Interviewer: The target is the antitoxin component of a toxin-antitoxin system from Eubacteriales, a ribbon-helix-helix domain protein.

Target sequence: MVKDAYDMFFKNISMQFHDDSLVNALVEDAEELAKYGEKRVALENFLENVLANEVTISKEAVTLAEKAFSDAPNDYDIEIINELKKTDVT

Starting nanobody, numbered sequentially along the chain: QVQLVESGGGLVQAGGSLRLSCTASGYTDGFSLMAWYRQAPGKERELVAAIGRRGRAVYADSVKGRFTISRDNTKNTVSLQMDSLKPEDTAVYYCNARNLYSAESDGNRFWGQGTQVTVSS

Predicted starting complex, target first:
């Protein structure tokens, strides 16, 4: 996955959701998964839980997530991005 | 209050198999991440496997190809199928889950009490 976009995604999330306990918990989960070299799974799980908990992330964050997946596109990640684009962006 | 209860540990010969199970009780609104950790005497606790909300899994390099994590969201259960067991897999195995609904002050991570797995040569 594109590592610079991954890092920029979570920086964007940190800036938008400063002190949000739910989002901070999801970031901790992503950090745990990323420790094992699985940044793609970490981002997938973060976004799945964003959708499940109806958290609205910015249009910029959705674009960064899409860019992070762009080096090895697959149907699973494309579907997550399409779900985000349908639900809401700011 | 969420409680995690592990089962399925025990003594097994090298090359054998065990299946660990962990069931959540109490009020929960689904888990964002479920995982198995293990800790051998004199060692730090380490992640064995984790599984996300929609079933994507990660594994420690030491268990890849031998262990399979799965979850059943309707039963709030996470399982670890352990095949081709080695003496090095001997440890206490802990279930862990994150429940975003929890009202407790340390947030939403819950740990089981652990189940012993012993692999004899």
């Amino acid at each position: 996955m594109v590592k610079d976009a991954y890092d920029m995604f979570f920086k964007n999330i940190s800036m938008q959701f400063h002190d949000d306990s739910l989002v901070n918990a999801l970031v901790e989960d992503a950090e745990e998964l990323a420790k094992y070299g699985e940044k793609r799974v970490a981002l997938e799980n973060f976004l799945e839980n964003v959708l499940a908990n109806e958290v609205t992330i910015s249009k910029e964050a959705v674009t960064l997530a899409e860019k992070a997946f762009s080096d090895a596109p697959n149907d699973y990640d494309i579907e997550i991005i399409n779900e985000l684009k349908k639900t809401d962006v700011t | 209050q969420v409680q995690l209860v592990e089962s399925g540990g025990g003594l097994v010969q090298a090359g054998g198999s065990l299946r660990l199970s962990c069931t959540a009780s109490g009020y929960t609104d689904g888990f964002s991440l479920m995982a198995w950790y293990r800790q051998a005497p004199g060692k730090e606790r380490e992640l064995v496997a984790a599984i996300g909300r929609r079933g994507r899994a990660v594994y420690a390099d030491s268990v890849k190809g031998r262990f399979t994590i799965s979850r059943d969201n309707t039963k709030n259960t996470v399982s670890l199928q352990m095949d081709s067991l080695k003496p090095e897999d001997t440890a206490v195995y802990y279930c862990n889950a994150r429940n975003l609904y929890s009202a407790e002050s340390d947030g939403n991570r819950f740990w089981g009490q652990g189940t012993q797995v012993t692999v004899s040569s």

Designer: Every structure and binding verdict here comes from computation rather than experiment.

Interviewer: The first trial is L100M in CDR3, where the binder's leucine rests against the target's Leu22 and Leu26. What consequence does it have for binding?

Designer: Predicted binding becomes weaker, so the starting design remains the incumbent. Methionine leaves the two leucines for the target's Asn49 and Asn53, and the binder's Ser32, Arg53 and Arg98 each lose a hydrogen bond. A branched side chain probably fits that hydrophobic patch better than a long, flexible one.

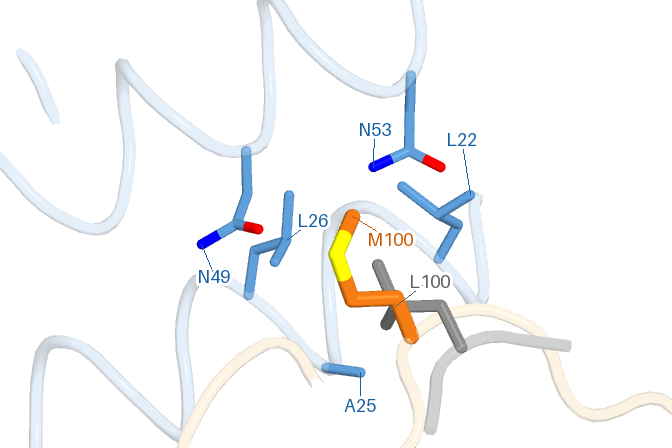
L100M near the target's Leu22, Leu26, Asn49 and Asn53, with the old side chain gray, the new one orange and target residues blue. Here and below, any dashes link polar atoms that lie close in one sampled model; a bond that most other predictions lack is treated as absent in the text.

Interviewer: Next come G52T and R53V together in CDR2. The glycine grazes the target's Asn45, while the arginine hydrogen-bonds to Asn45 and Asn49 and lies against Ala52. Does this variant outperform the incumbent?

Designer: Yes, it is predicted to, and it becomes the incumbent. Thr52 settles against the target's Asn45, while Val53 only brushes Glu48. The binder's Arg54 gains contact with the target's Tyr76, though Ser32 loses its hydrogen bonds. Threonine may fill space that glycine leaves empty, but neither edit can be credited separately.

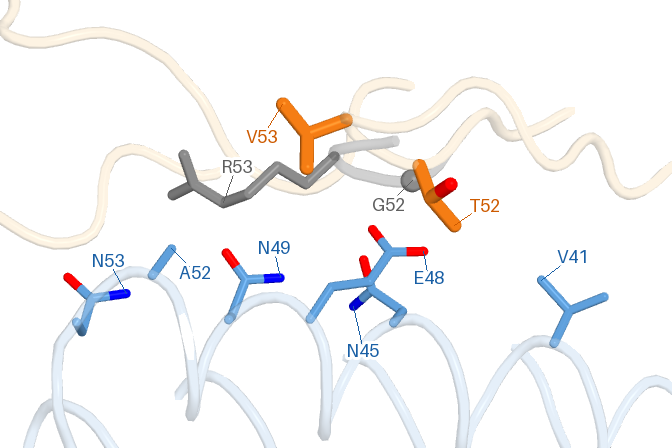
G52T and R53V, with the target's Asn45, Glu48, Asn49 and Ala52.

Interviewer: Y101H changes a CDR3 tyrosine that hardly reaches the target's Asn53. Is it tolerated without loss of affinity?

Designer: Yes, and predicted affinity even improves, so His101 is carried forward. It forms a hydrogen bond with that asparagine. The smaller ring, whose nitrogens can donate or accept such bonds, seems better placed to meet the amide.

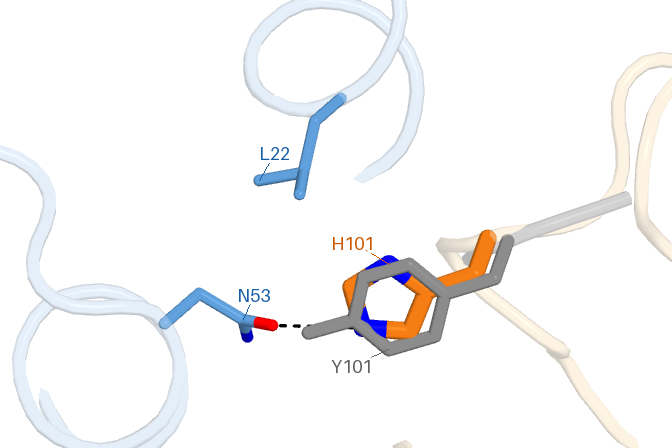
Y101H, with the target's Leu22 and Asn53.

Interviewer: Now L33F in CDR1 comes with R109L in CDR3. The binder's Leu33 sits against the target's Asp29, Leu33 and Asn45, and Arg109 has no lasting contact. Is binding impaired?

Designer: Yes, severely in the prediction, and both edits are dropped. Phenylalanine keeps those neighbours and adds the target's Glu32, the binder's Ser32 gains hydrogen bonds, and Leu109 stays clear of the target. These contacts don't explain the loss. The ring may crowd the interface, or the arginine may matter indirectly.

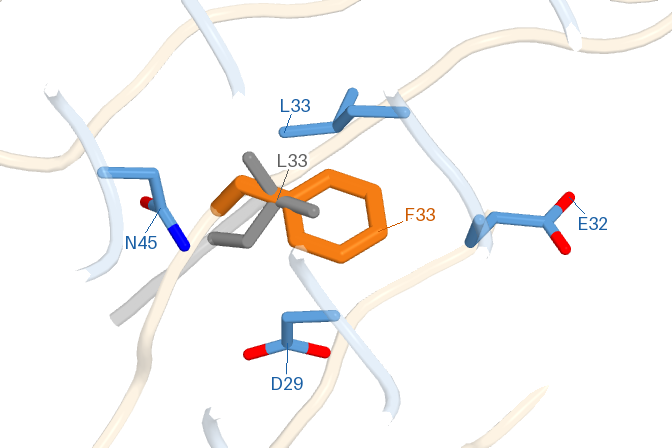
L33F among the target's Asp29, Glu32, Leu33 and Asn45.

Interviewer: V58A trims a CDR2 valine that leans on the target's Glu38 and Val41. Does it impair binding?

Designer: No, it improves predicted binding and joins the incumbent. Alanine keeps both contacts, and the backbone of the binder's neighbouring Tyr59 gains a hydrogen bond to Glu38. I infer that a smaller side chain lets this strand sit more comfortably against the target.

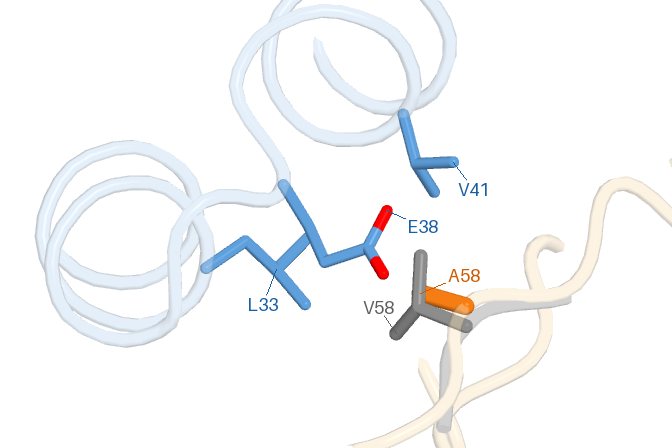
V58A beside the target's Leu33, Glu38 and Val41.

Interviewer: In the incumbent, the binder's Val53 makes a backbone hydrogen bond with the target's Glu48. What does V53G do to binding?

Designer: Predicted binding is essentially unchanged, and valine stays. Glycine keeps the bond, although the binder's Thr52 no longer presses against Glu48. The valine side chain apparently contributes little.

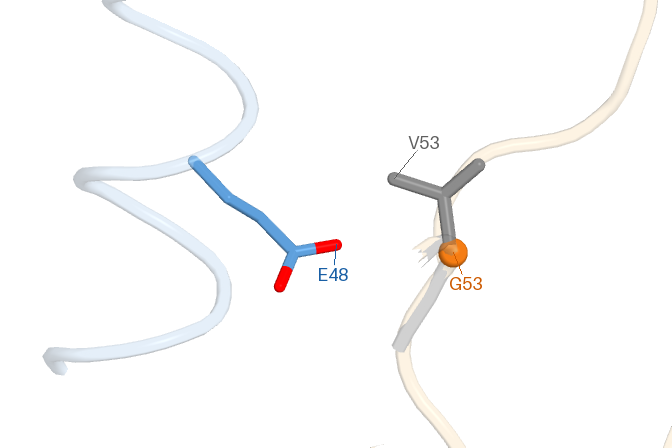
V53G and the target's Glu48.

Interviewer: A50K replaces a CDR2 alanine that just skims the target's Leu33. Does this variant outperform the incumbent?

Designer: No, it is predicted to underperform and is set aside. Lysine lies against the target's Glu32 and Leu33 and makes a salt bridge with Glu32. However, the contact between the two chains' Leu33 residues disappears, as does the bond from the binder's Tyr59 to the target's Glu38. The added bulk probably disturbs more than the charge pair repays.

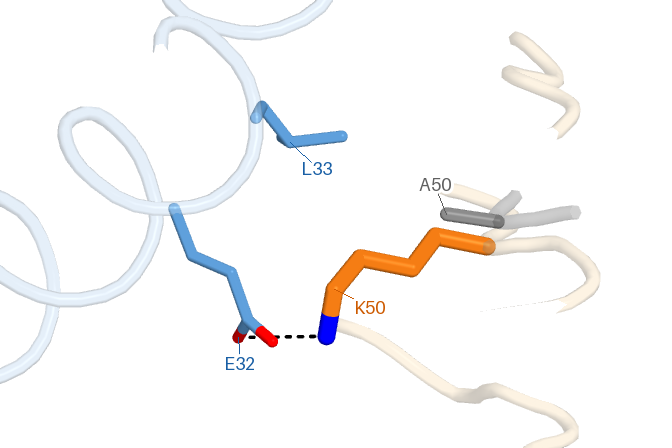
A50K with the target's Glu32 and Leu33.

Interviewer: V53Y puts a large ring where the binder's valine has only its backbone bond to the target's Glu48. Is that tolerated without loss of affinity?

Designer: Yes, with predicted affinity about the same, so the incumbent stands. Tyrosine keeps the bond and adds no contact. With glycine and tyrosine performing alike, this side chain probably points away from the interface.

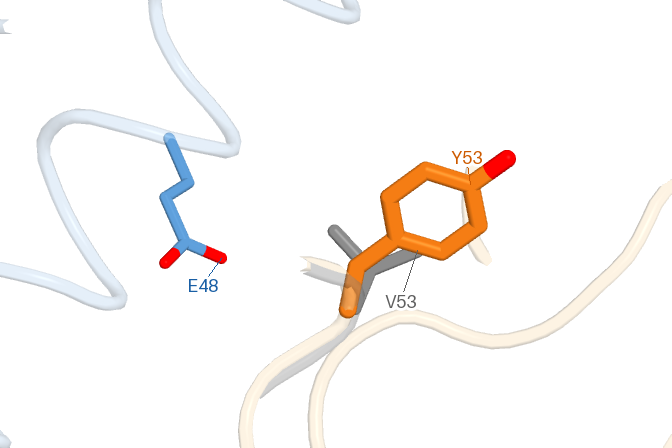
V53Y next to the target's Glu48.

Interviewer: G107Q alters a CDR3 glycine with no consistent target contact. Is binding impaired?

Designer: No, it is preserved in the model, though without a gain the edit isn't kept. Glutamine finds no partner either, so this part of the loop seems to lie outside the interface.

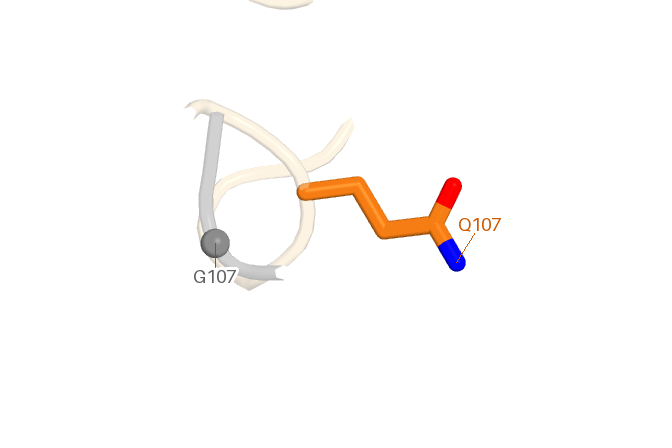
G107Q, with no target residue near enough to be drawn.

Interviewer: V53T gives the binder a hydroxyl at the position whose backbone bonds to the target's Glu48. Does it impair binding?

Designer: No, predicted binding is left intact, and the incumbent keeps valine. Threonine makes only glancing contact with Glu48, and the binder's Thr52 stops resting against that glutamate. Even the backbone bond at position 53 appears dispensable.

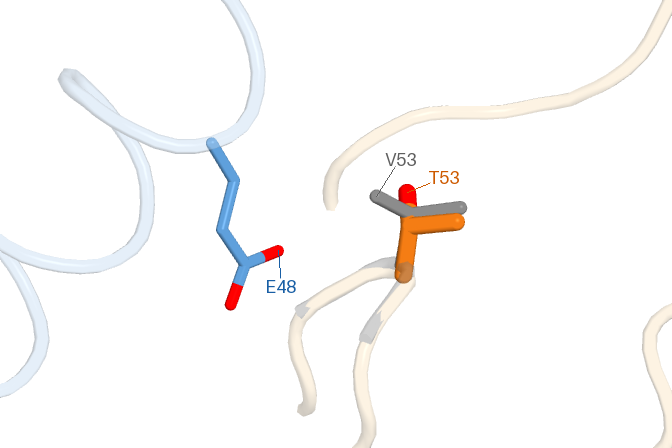
V53T alongside the target's Glu48.

Interviewer: The next trial pairs V53I with A58V. The binder's Val53 has that same bond to the target's Glu48, and Ala58 touches Glu38 and Val41. What is the consequence for binding?

Designer: Binding is predicted to weaken, and neither edit is kept. Isoleucine retains the bond, and Val58 additionally reaches the target's Leu33. Despite some gains elsewhere, the binder's Thr52 loses its hydrogen bond and packing with Glu48, and Tyr59 loses its bond to Glu38. I suspect Val58, since it reverses a favorable edit and position 53 has been permissive, but this trial doesn't separate them.

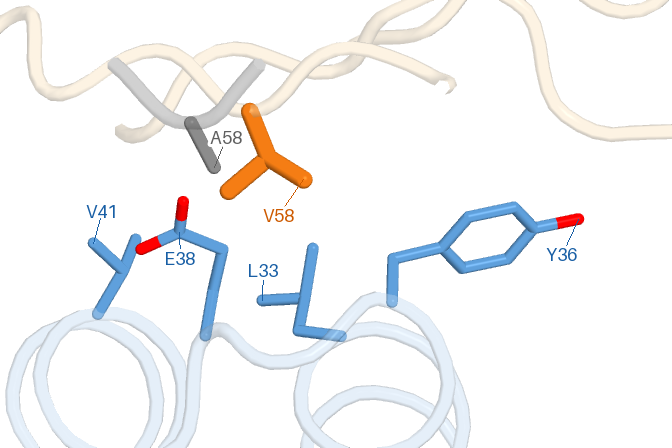
A58V near the target's Leu33, Tyr36, Glu38 and Val41.

Interviewer: Now A58V comes with R56L, also in CDR2. The alanine touches the target's Glu38 and Val41, while the arginine lies along Glu44 and Tyr76 and forms a salt bridge with Glu44. Does this variant outperform the incumbent?

Designer: No, its predicted binding is far weaker, and it is discarded. Val58 keeps alanine's partners, but Leu56 touches only the target's Val41, and the whole binder shifts. Its Thr52 loses contact with the target's Asn45 and the hydrogen bond to Glu48. The drop exceeds that of the previous Val58 variant, suggesting that the salt bridge helps anchor the loop, although R56L isn't tested alone.

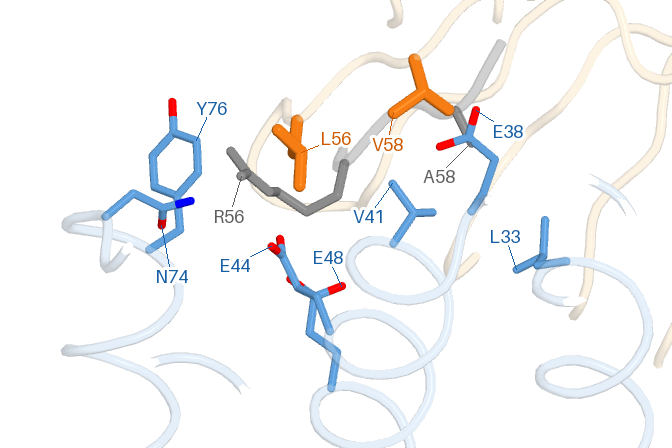
R56L and A58V, with the target's Glu38, Val41, Glu44 and Tyr76.

Interviewer: R98Y changes a CDR3 arginine that rests on the target's Ala25 and forms salt bridges with Glu28 and Asp29. Is it tolerated without loss of affinity?

Designer: No, predicted affinity falls, so arginine stays. Tyrosine contacts all three residues and hydrogen-bonds to Glu28 and the Ala25 backbone. The binder's Ser32 gains hydrogen bonds too, while its Leu33, Tyr37 and Tyr59 each lose a contact. Neutral interactions apparently cannot replace a positive charge beside two carboxylates.

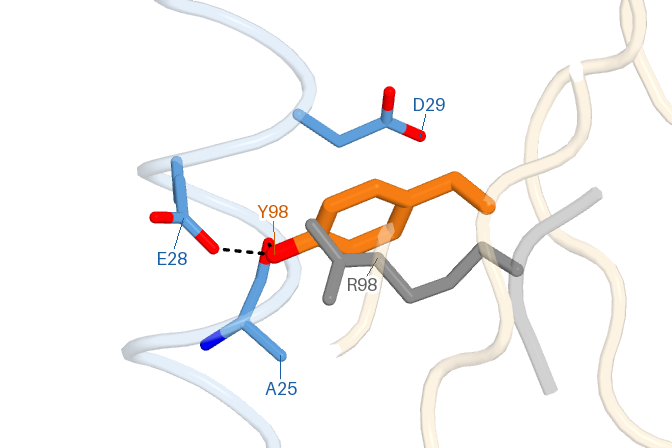
R98Y with the target's Ala25, Glu28 and Asp29.

Interviewer: R54N and Y59N arrive together in CDR2. The arginine has a backbone bond to the target's Glu48, side-chain contacts with Glu48 and Tyr76, and a salt bridge with Glu83. The tyrosine's backbone bonds to Glu38. Is binding impaired?

Designer: No, it is predicted to be preserved, and the incumbent stands. Asn54 gives up the salt bridge but keeps the other contacts and adds a hydrogen bond to the target's Tyr76, which may compensate. Asn59 only grazes Glu38. Neither the salt bridge nor the Tyr59 bond looks essential in this combination.

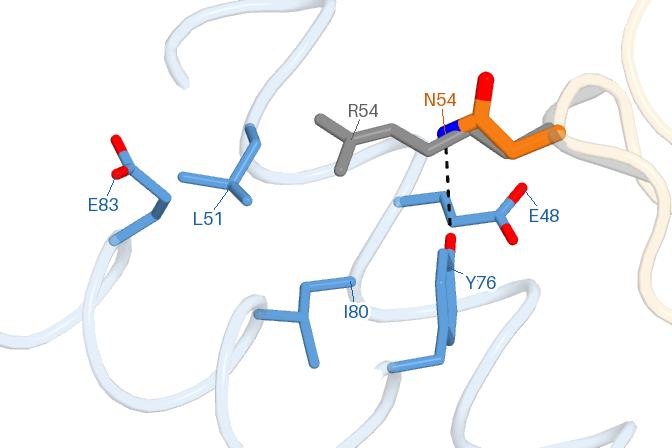
R54N near the target's Glu48, Tyr76 and Glu83.

Interviewer: In CDR3, L100I is paired with H101D. The leucine touches the target's Leu22, Leu26 and Asn49, and the histidine hydrogen-bonds to Asn53. Does the pair impair binding?

Designer: No, computed binding is left about where it was, and the pair isn't adopted. Ile100 touches only Leu22, and Asp101 has no stable partner. The contacts don't explain why this costs so little, especially after histidine's earlier gain. Keeping a branched hydrophobic residue on the target's Leu22 may be part of it.

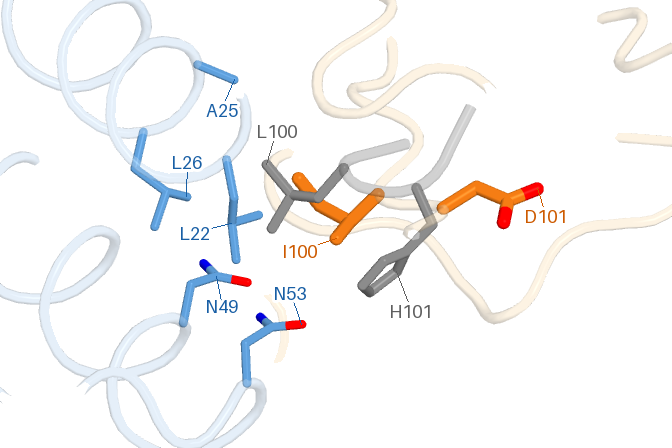
L100I and H101D, with the target's Leu22, Leu26, Asn49 and Asn53.

Interviewer: R54V is a single edit to the binder arginine that engages the target's Glu48, Tyr76 and Glu83. What consequence does it have?

Designer: Modelled binding becomes weaker, so Arg54 remains. Valine touches only Tyr76, losing the salt bridge and both interactions with Glu48. The asparagine variant also lacks the salt bridge yet holds up, so the likelier requirement is a polar residue that stays engaged with Glu48.

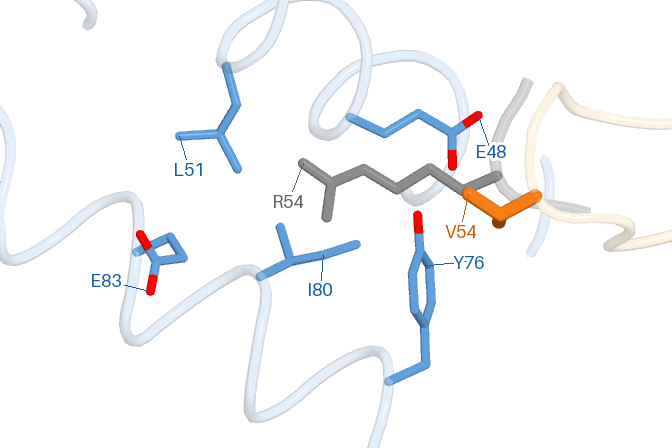
R54V near the target's Glu48, Tyr76 and Glu83.

Interviewer: A58K puts a positive charge where the binder's alanine meets the target's Glu38 and Val41. Does this variant outperform the incumbent?

Designer: No, it underperforms in the prediction and is dropped. Lysine touches both residues but makes no salt bridge. Meanwhile Glu38 loses its hydrogen bond with the binder's Tyr59 and its salt bridge with framework Lys64, and the binder's Tyr37 stops leaning on the target's Glu32. The lysine is probably too large for the spot.

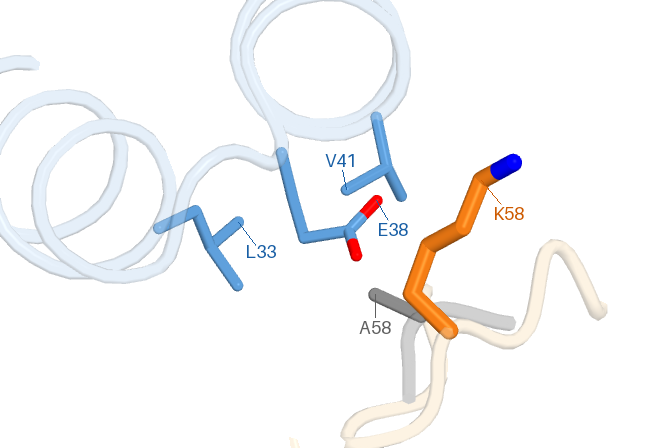
A58K beside the target's Leu33, Glu38 and Val41.

Interviewer: A58S adds a hydroxyl to that same alanine, against the target's Glu38 and Val41. Is it tolerated without loss of affinity?

Designer: Yes, with predicted affinity about unchanged, so alanine stays. Serine keeps both contacts, although the binder's Tyr59 loses its bond to Glu38. Small size therefore explains this position better than that bond does: alanine and serine fare well, valine and lysine less so.

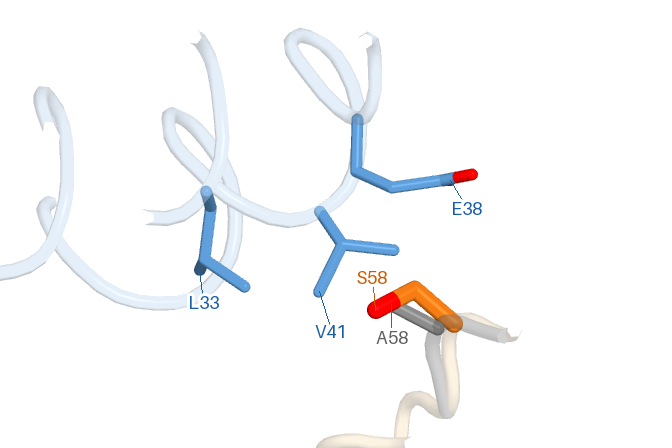
A58S beside the target's Leu33, Glu38 and Val41.

Interviewer: Which design comes out best overall?

Designer: The incumbent carrying G52T, R53V, V58A and Y101H. It is predicted to bind far better than the starting nanobody, with a confidently modelled interface.

Its sequence is: QVQLVESGGGLVQAGGSLRLSCTASGYTDGFSLMAWYRQAPGKERELVAAITVRGRAAYADSVKGRFTISRDNTKNTVSLQMDSLKPEDTAVYYCNARNLHSAESDGNRFWGQGTQVTVSS

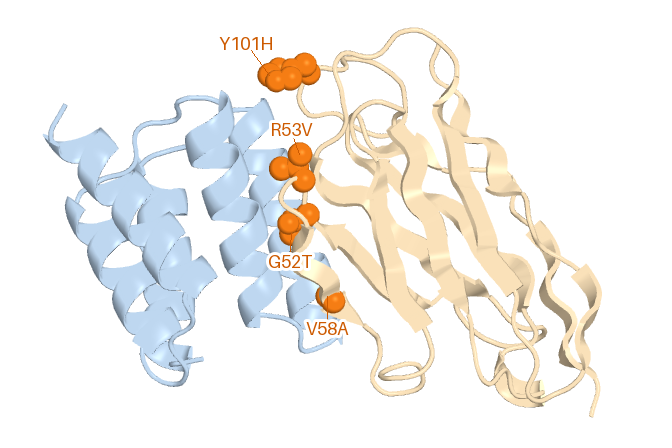
The final complex, with the target pale blue, the binder pale orange and the side chains that differ from the start as orange spheres.

Interviewer: What does this target want from a binder?

Designer: The predictions favor well-placed positive charges against its acidic helices: the binder's Arg98 at the target's Glu28 and Asp29, and probably Arg56 at Glu44. Binder position 54 suits a polar residue that engages Glu48 and Tyr76, position 58 a small one against Glu38 and Val41, and position 100 a branched hydrophobic one on Leu22. His101 improves on tyrosine beside the target's Asn53, though it may be replaceable, and Thr52 sits against Asn45 and Glu48.

In the binder's framework, Tyr37, Leu47 and Lys64 meet the target's Glu32, Tyr36 and Glu38 respectively, but no trial edits them. Binder position 53 accepts varied side chains, and 107 accepts glutamine.

The predictions argue against lysine at 50, bulk at 58, valine at 54, tyrosine at 98 and methionine at 100, and suggest caution with phenylalanine at 33. On this surface, an added contact or salt bridge can come with weaker predicted binding when neighbouring interactions are lost.